# Nanobody design against a Microbacteriaceae sigma 54 modulation/S30EA-like ribosomal protein

Target sequence: MQQLTYASKSIVTTDAVTEALLDLVTAIDRQEHSEAVTVPAFTDEGVLVEAKMTLDASSELVAVPVEVAVDDEAAMNEAVASAVEDIRSRIKNNRRTVARPVIEPDPEPYNYEEF

Starting nanobody, numbered sequentially like the target: QVQLVESGGGLVQAGGSLRLSCAASGRTFSDYSMGWFRQAQGKEREFVATIFWSGRIEYYTNSVKGRFTISRDDATNTVYLQMNSLKPEDTAIYYCAAGLKSSSISDLLRGGYDYWGQGTQVTVSS

Predicted structure:
């Protein structure tokens, strides 16, 4: 578990999520935009909550190891896998440094998946 | 003193939407973390959502994941809770709360806020 300091507050999350977030901040620094990223976070009692963080090129993240006993490991594992997959997709999109090629352009600021 | 006034509660059918508002008077919100809590009849008050004074971090209880969005407008000293895809289990009195930015996240999630509103009733019919 890592205690991650961001925006003058600390969250507790897993090593995998922390590593992915640090890589994402590095990938963002090529463009002046922000991204809202959703990650699992944990209380001091190990209760899973959802944290939504707005990151940009100026974001400063500091991670320090901590010990927190997780209340529901199955829920943690599922939330971690989903968050890491999402962050890795964002890293790829930022490293390409592309506006998505569009046939009928709408002013999309960056590559979001179409739904 | 800070006074918090909730509005926007009411009766809605399951699957519907409501937007709660919390207007604050007194001090500017730039120094406050704002939160929404709810209390169903016969249950303990529970954390719903929190937004920090910077507006860069939001926390949600897992049961409202993907359905509720907290936001703030510092120009009008107002905090909102957009509630979509409402379920009968969301029926409760919803309280707005405000606290100083120095509180730990665990304290805030346990309701360690300095100021509380009077509550607004949300009822979701099946």
């Amino acid at each position: 578990m890592q205690q991650l300091t961001y925006a003058s507050k600390s969250i507790v999350t897993t090593d995998a999520v922390t590593e992915a977030l640090l890589d994402l901040v590095t990938a963002i620094d090529r463009q002046e935009h922000s991204e809202a990223v959703t990650v699992p976070a944990f209380t001091d009692e190990g209760v899973l909550v959802e944290a939504k963080m707005t990151l940009d090129a100026s974001s400063e993240l500091v991670a320090v190891p901590v010990e927190v006993a997780v209340d529901d490991e199955a829920a943690m594992n599922e939330a971690v896998a989903s968050a890491v997959e999402d962050i890795r997709s964002r890293i790829k999109n930022n490293r390409r440094t592309v506006a998505r090629p569009v046939i009928e352009p709408d002013p999309e600021p960056y590559n979001y998946e179409e739904f | 003193q800070v006074q918090l006034v909730e509005s926007g509660g009411g009766l809605v059918q399951a699957g519907g939407s409501l937007r709660l508002s919390c207007a604050a008077s007194g001090r500017t919100f730039s120094d406050y973390s704002m939160g929404w809590f709810r209390q169903a009849q016969g249950k303990e008050r529970e954390f719903v959502a929190t937004i920090f004074w910077s507006g860069r971090i939001e926390y949600y209880t897992n049961s409202v994941k993907g359905r509720f969005t907290i936001s703030r407008d510092d120009a009008t000293n107002t905090v909102y809770l957009q509630m979509n895809s409402l379920k009968p289990e969301d029926t409760a009195i919803y309280y707005c709360a405000a606290g100083l930015k120095s509180s730990s996240i665990s304290d805030l999630l346990r309701g360690g806020y300095d100021y509380w509103g009077q509550g607004t009733q949300v009822t979701v019919s099946s």

All structures and binding effects described here were predicted by computation, not measured.

## Step 1: asparagine in place of Ile57, isoleucine in place of Leu109

The binder's Ile57, in CDR2, lay against target Tyr6 and Ala7, and its Leu109, in CDR3, against target Val49. Compared with the starting design, the variant was predicted to bind worse. It could not be placed reliably on the target. Added polarity or altered branching may have spoiled these nonpolar contacts. The starting sequence remained the working design.

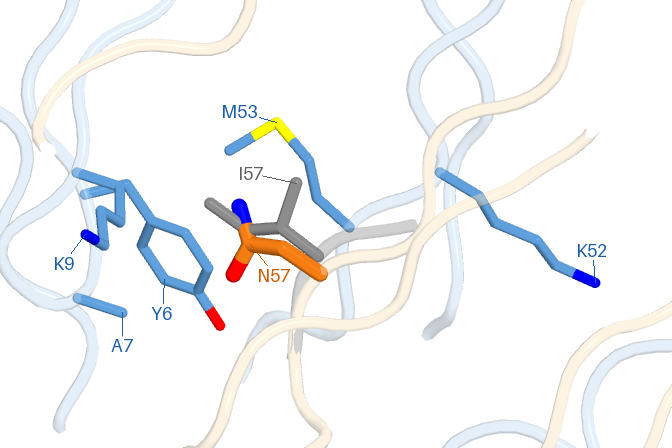
Asparagine in place of Ile57 near target Tyr6, Ala7 and Lys9, with the old side chain gray, the new one orange and target residues blue. Throughout, dashed lines are the polar contacts of just the one model drawn; the text goes by what most predictions agree on, which may be fewer bonds.

## Step 2: arginine in place of Glu58, tyrosine in place of Arg110

Glu58 in CDR2 rested on target Lys52, and their backbones were hydrogen-bonded. Arg110 in CDR3 formed a salt bridge with target Glu45. This variant was expected to bind far worse and was dropped. Its position was uncertain, but a positive charge beside Lys52 and the loss of one beside Glu45 were both plausible costs.

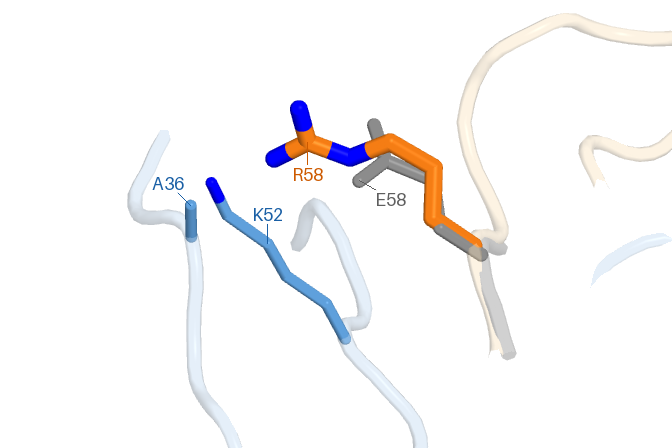
Arginine in place of Glu58, overlaid on the earlier pose, with target Ala36 and Lys52.

## Step 3: histidine in place of Glu58, phenylalanine in place of Tyr59

Next to Glu58 and its partner, target Lys52, the binder's Tyr59 covered target Ile11, Val49 and Ala51. Predicted affinity fell sharply, and neither change was kept. No dependable binding geometry emerged. Phenylalanine preserved the ring, so the missing hydroxyl or the missing acid at 58 may have mattered.

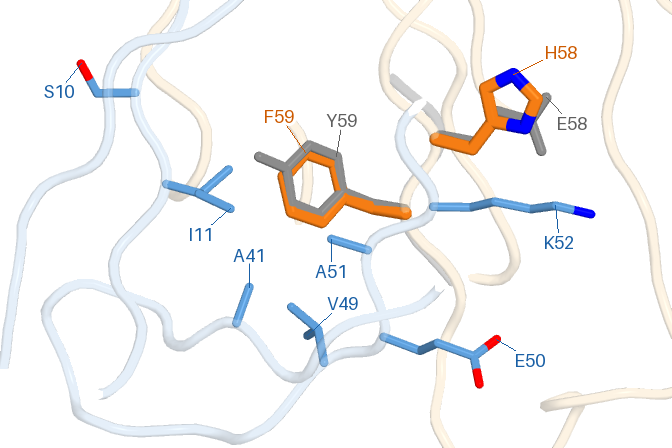
Histidine in place of Glu58 and phenylalanine in place of Tyr59, with target Ile11, Val49, Ala51 and Lys52.

## Step 4: phenylalanine in place of Ser106

Ser106 in CDR3 hydrogen-bonded to both the side chain and backbone of target Asp44. Against the working design, modelled binding was far worse, so serine stayed. The complex was poorly defined, but this single change implicated position 106 directly. A bulky ring with no hydroxyl probably suited the acidic loop badly.

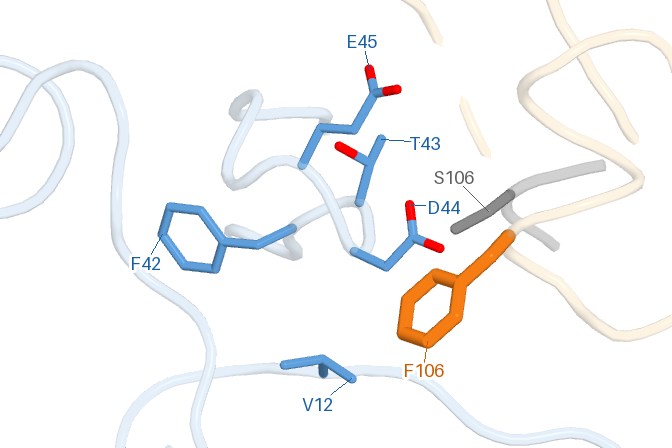
Phenylalanine in place of Ser106, with target Thr43, Asp44 and Glu45.

## Step 5: lysine in place of Arg56, phenylalanine in place of Ser106

Ser106 again gave up its bonds to target Asp44. The binder's Arg56, in CDR2, lay against and hydrogen-bonded to target Tyr6, bonded to the backbone of target Thr54, and formed a salt bridge with target Asp56. The variant was predicted to bind far worse and was discarded, with no trustworthy pose. Phe106 alone had caused a large drop, so lysine's effect could not be read.

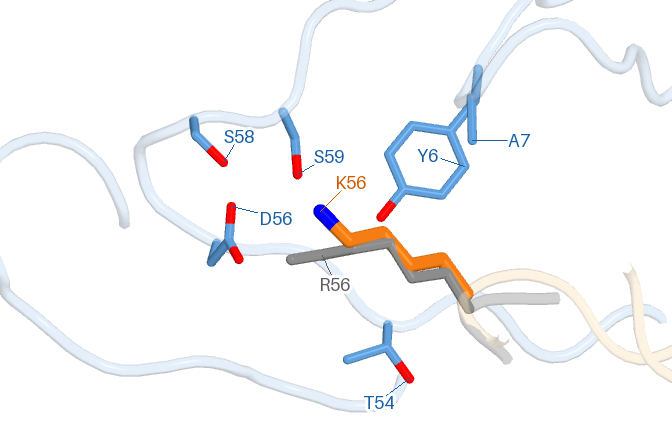
Lysine in place of Arg56, with target Tyr6, Thr54 and Asp56.

## Step 6: arginine in place of Ser102, asparagine in place of Arg110

In CDR3, Ser102 only grazed target Lys9, while Arg110 paired with target Glu45. Computed affinity was greatly lowered, and the working design stood. The placement was unclear, though moving a positive charge from beside an acid to beside a lysine could have hurt at both sites.

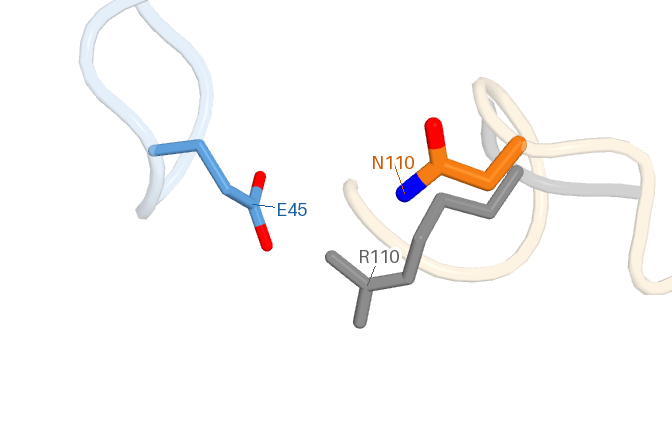
Asparagine in place of Arg110, with target Glu45.

## Step 7: tyrosine in place of Ser102, asparagine in place of Ile105

These CDR3 residues made only marginal contact, Ser102 with target Lys9 and Ile105 with target Ser10. Binding was predicted to be far worse than the working design's, and both changes were rejected. No reliable pose was found, and such light original contacts did not explain the loss.

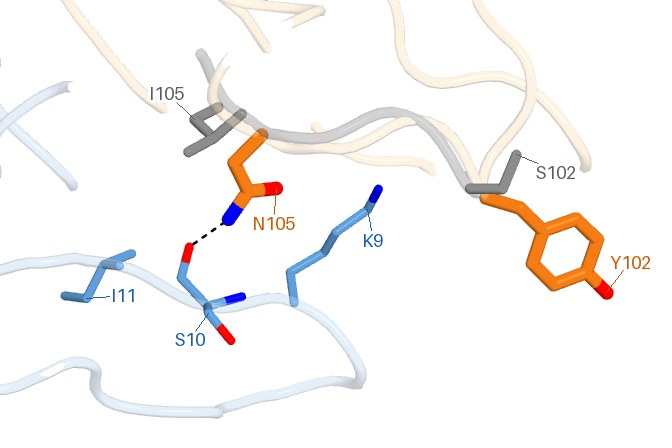
Tyrosine in place of Ser102 and asparagine in place of Ile105, with target Lys9, Ser10 and Ile11.

## Step 8: methionine in place of Glu58, lysine in place of Arg110

Glu58 sat on target Lys52, and Arg110 bridged to target Glu45. The variant was expected to bind much more weakly and was set aside. Its pose remained unresolved. Lysine preserved the charge at 110, so the cost may have come from losing arginine's broader hydrogen-bonding group, the acid at 58, or both.

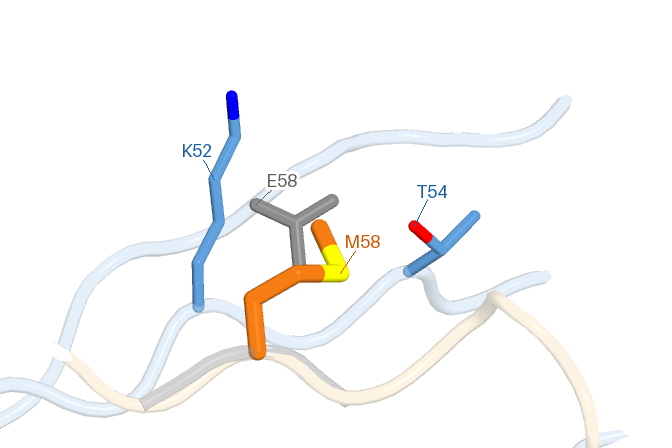
Methionine in place of Glu58, overlaid on the earlier pose, with target Lys52 and Thr54.

## Step 9: valine in place of Ile57, tyrosine in place of Glu58

Ile57 touched target Tyr6 and Ala7, and Glu58 ran alongside target Lys52. Predicted affinity dropped steeply, leaving the working design unchanged. The binder could not be positioned with confidence. Valine's shorter reach or the lost charge complement to Lys52 may have contributed.

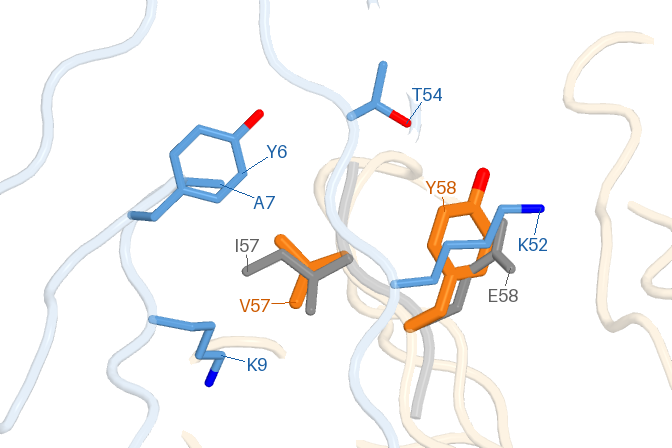
Valine in place of Ile57 and tyrosine in place of Glu58, overlaid on the earlier pose, with target Tyr6, Ala7 and Lys52.

## Step 10: methionine in place of Phe52, histidine in place of Trp53

In CDR2, Phe52 leaned on target Lys9 and Trp53 brushed target Ser8. Modelled binding was better, and this variant became the working design.

Met52 kept the contact with Lys9, which His53 touched lightly and the binder's Ile105 now also packed against. Tyr59 lost contact with target Val49. Less bulky side chains may have fitted around the lysine more easily, though neither change was tested alone.

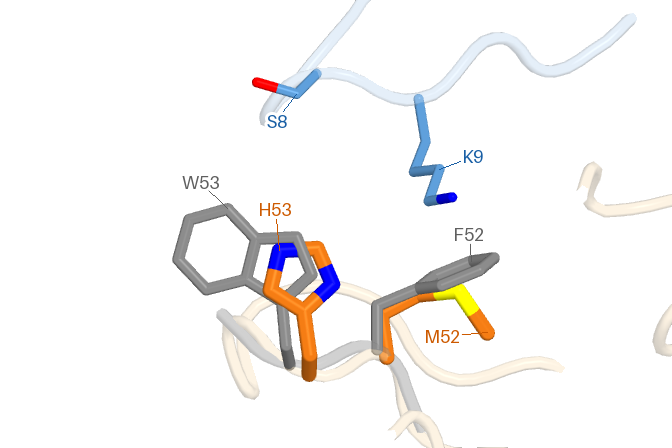
Methionine in place of Phe52 and histidine in place of Trp53, with target Ser8 and Lys9.

## Step 11: leucine in place of Ile57

Ile57 still rested on target Tyr6 and Ala7. The leucine variant was predicted to bind better and was carried forward.

Leu57 packed against target Lys9 instead. The binder's Arg56 gained packing on target Thr54, and Tyr59 traded target Ile11 for Val49. Moving the branch one carbon outward probably let the side chain reach the nonpolar stem of Lys9.

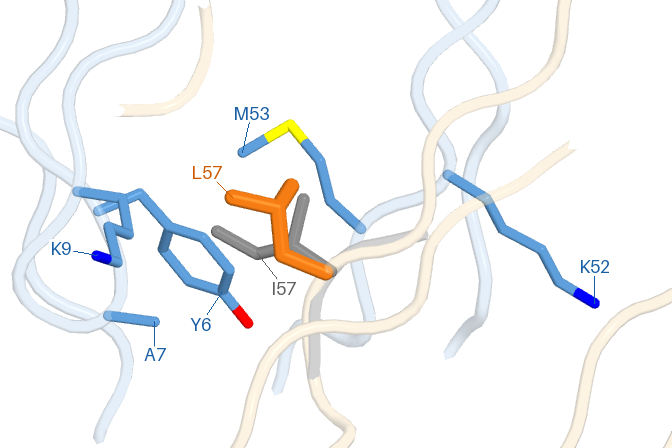
Leucine in place of Ile57, with target Tyr6, Ala7 and Lys9.

## Step 12: histidine in place of Ser102, aspartate in place of Ser104

Ser102 skimmed target Lys9, and Ser104, also in CDR3, had no persistent partner. Computed affinity was about the same, so the working design was retained. His102 and Asp104 were just as peripheral as the serines, which fitted the outcome, although Ile105 lost its packing on Lys9.

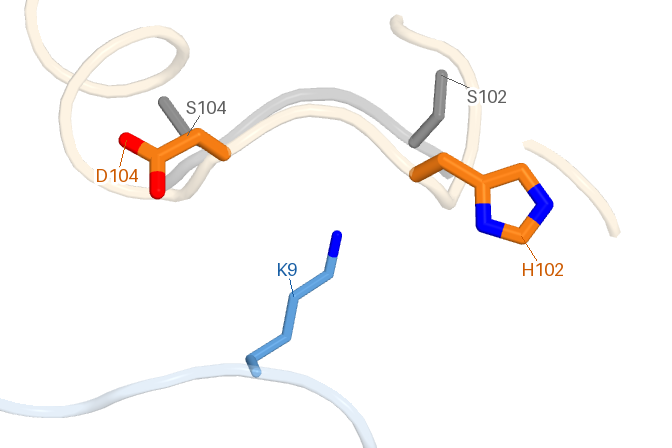
Histidine in place of Ser102 and aspartate in place of Ser104, with target Lys9.

## Step 13: tryptophan in place of Arg56, glutamine in place of Glu58

Arg56 engaged target Tyr6, Thr54 and Asp56, and Glu58 engaged target Lys52. Relative to the working design, predicted binding was far worse, and the pair was dropped.

Both positions kept their backbone-to-backbone bonds. Gln58 still lay on Lys52, and Trp56 spread over target Tyr6, Ala7, Lys9 and Met53. However, arginine's salt bridge and other hydrogen bonds vanished, and Leu57 left Lys9. Broader packing apparently could not make up for these losses and the neutralized Glu58.

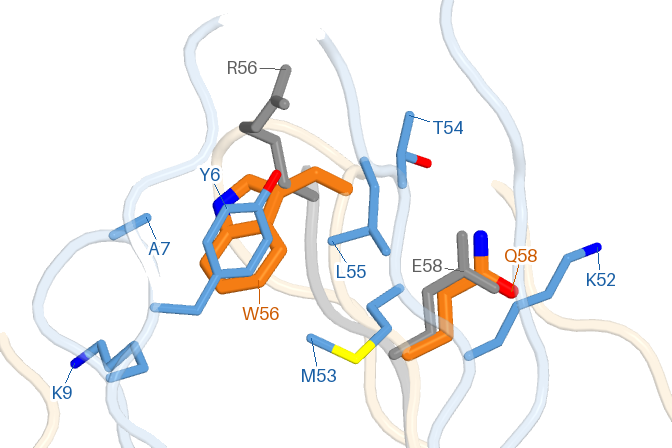
Tryptophan in place of Arg56 and glutamine in place of Glu58, with target Tyr6, Lys9, Lys52, Met53 and Thr54.

## Step 14: arginine in place of Tyr59, proline in place of Ile105

Tyr59 covered target Val49 and Ala51, and Ile105 lay against target Lys9. The variant was expected to bind far worse and was not kept. No credible pose resulted. A charge on a nonpolar patch or a proline constraining CDR3 could each have been responsible.

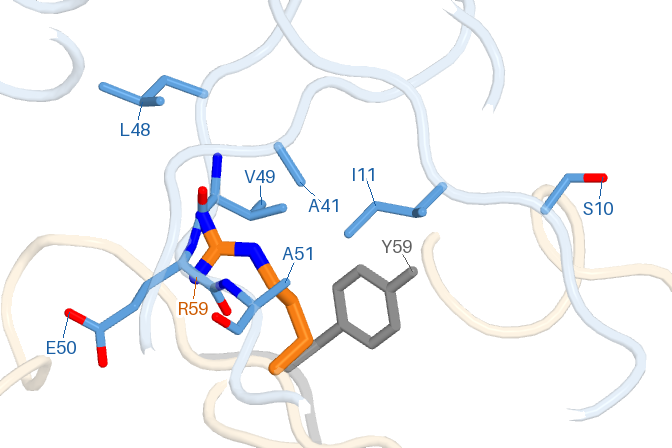
Arginine in place of Tyr59, overlaid on the earlier pose, with target Ile11, Val49 and Ala51.

## Step 15: aspartate in place of Leu57, proline in place of Ser103

Leu57 packed against target Lys9, to which Ser103 in CDR3 hydrogen-bonded through its backbone. Predicted affinity was lowered, and the working design stood.

Asp57 formed a salt bridge with Lys9 and touched target Tyr6. Pro103 made no lasting contact, and the binder's Lys101 also lost its backbone bond to Lys9. The new charge pair seemingly did not compensate for the lost CDR3 bonds and leucine packing.

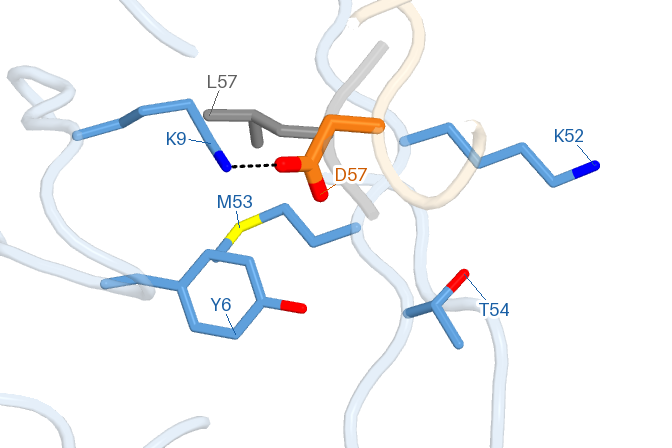
Aspartate in place of Leu57, with target Tyr6 and Lys9.

## Step 16: isoleucine in place of Leu57, tyrosine in place of Arg110

Leu57 contacted target Lys9, and Arg110 paired with target Glu45. Modelled binding was far worse than the working design's, so both changes were discarded.

Ile57 returned to target Tyr6 and Ala7, and Ile105 came off Lys9. Tyr110 rested on target Thr43 with no salt bridge. Undoing step 11 probably explained part of the drop, and the lost charge pair may have added to it.

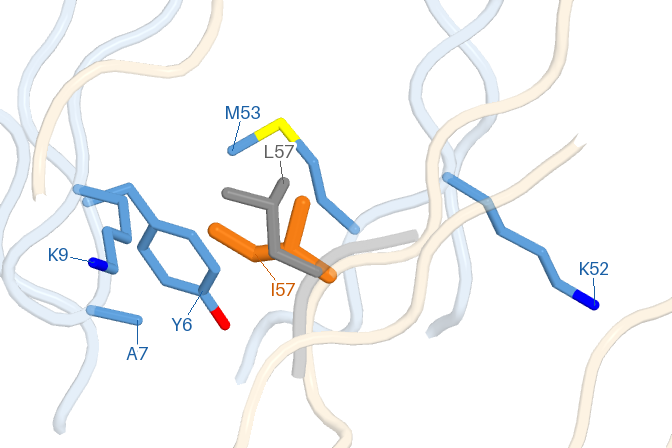
Isoleucine in place of Leu57, with target Tyr6, Ala7 and Lys9.

## Step 17: alanine in place of Gly55, aspartate in place of Ser104

Neither Gly55 in CDR2 nor Ser104 in CDR3 had a regular partner on the target. The variant was predicted to bind better and became the working design.

Ala55 just reached target Thr54, and Asp104 sat near the like charge of target Asp44, so the contacts did not explain the gain. Alanine might have stiffened CDR2, but it was never tested alone, and Asp104 had appeared without benefit alongside His102 in step 12.

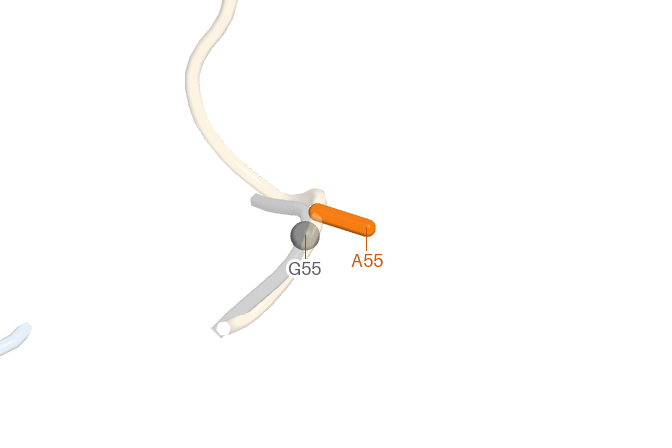
Alanine in place of Gly55, with no target residue close enough to be drawn.

## Step 18: tryptophan in place of Ser103, threonine in place of Ile105

In the working design, Ser103 now only brushed target Lys9, as Ile105 did target Ser10. Computed affinity was raised, and both changes were kept.

Trp103 hydrogen-bonded to Lys9 through its backbone, while Thr105 and Tyr59 each bonded to the backbone of Ser10. Ser106 exchanged its packing and its bond to the backbone of target Asp44 for a bond to the side chain. Better polar anchoring of this strand probably helped, though the credit could not be divided between the changes.

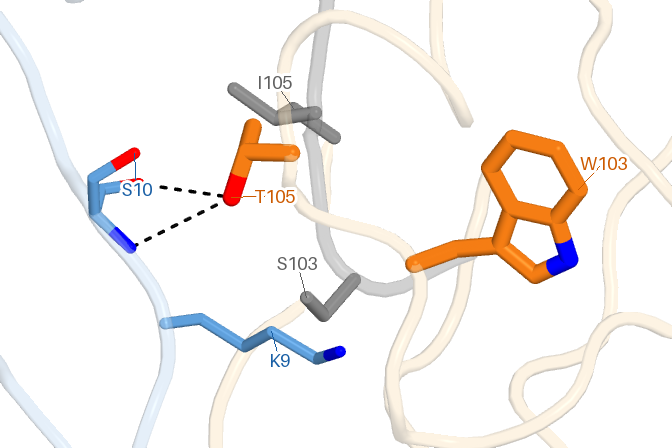
Tryptophan in place of Ser103 and threonine in place of Ile105, with target Lys9 and Ser10.

## The final design

The best design combined Met52, His53, Ala55, Leu57, Trp103, Asp104 and Thr105. It was predicted to bind far better than the starting nanobody, with a confidently modelled interface.

Final sequence: QVQLVESGGGLVQAGGSLRLSCAASGRTFSDYSMGWFRQAQGKEREFVATIMHSARLEYYTNSVKGRFTISRDDATNTVYLQMNSLKPEDTAIYYCAAGLKSWDTSDLLRGGYDYWGQGTQVTVSS

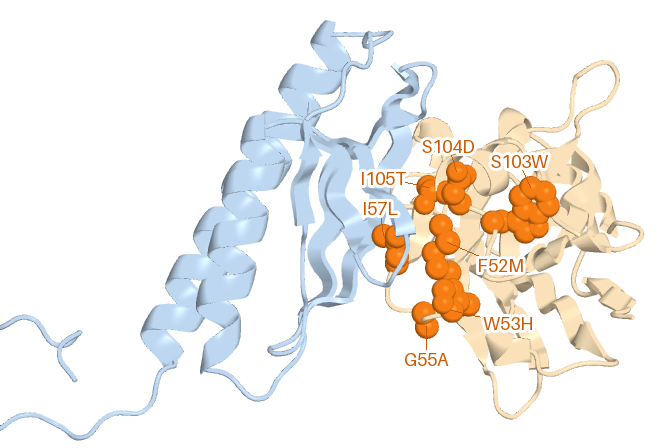
The whole final complex, with the target pale blue, the binder pale orange and side chains that differ from the start as orange spheres.

## What the predictions favored for this target

The binder's Arg56, Glu58 and Tyr60 paired backbone to backbone with target Thr54, Lys52 and Glu50. Along this strand, the predictions favored arginine at 56 to reach target Tyr6 and Asp56, an acid at 58 beside Lys52, and tyrosine at 59 over target Val49 and Ala51. Framework Asn62 and Lys65 added packing on target Leu48 and Glu50.

Around target Lys9, they favored nonpolar, nonaromatic side chains in Met52 and especially Leu57, which also reached target Ile11. Backbone bonds from binder positions 101 and 103 held the same lysine, and the hydroxyls of Tyr59 and Thr105 suited the backbone of target Ser10. At the target's acidic loop, the preferred partners were a small polar Ser106 for Asp44 and Arg110 for both Asp44 and Glu45.

The clearest thing to avoid was a bulky nonpolar ring at 106. Every variant that replaced Arg56, Glu58, Tyr59 or Arg110, or put proline at 103 or 105, also lost predicted affinity, although each carried a second change that may have shared the blame.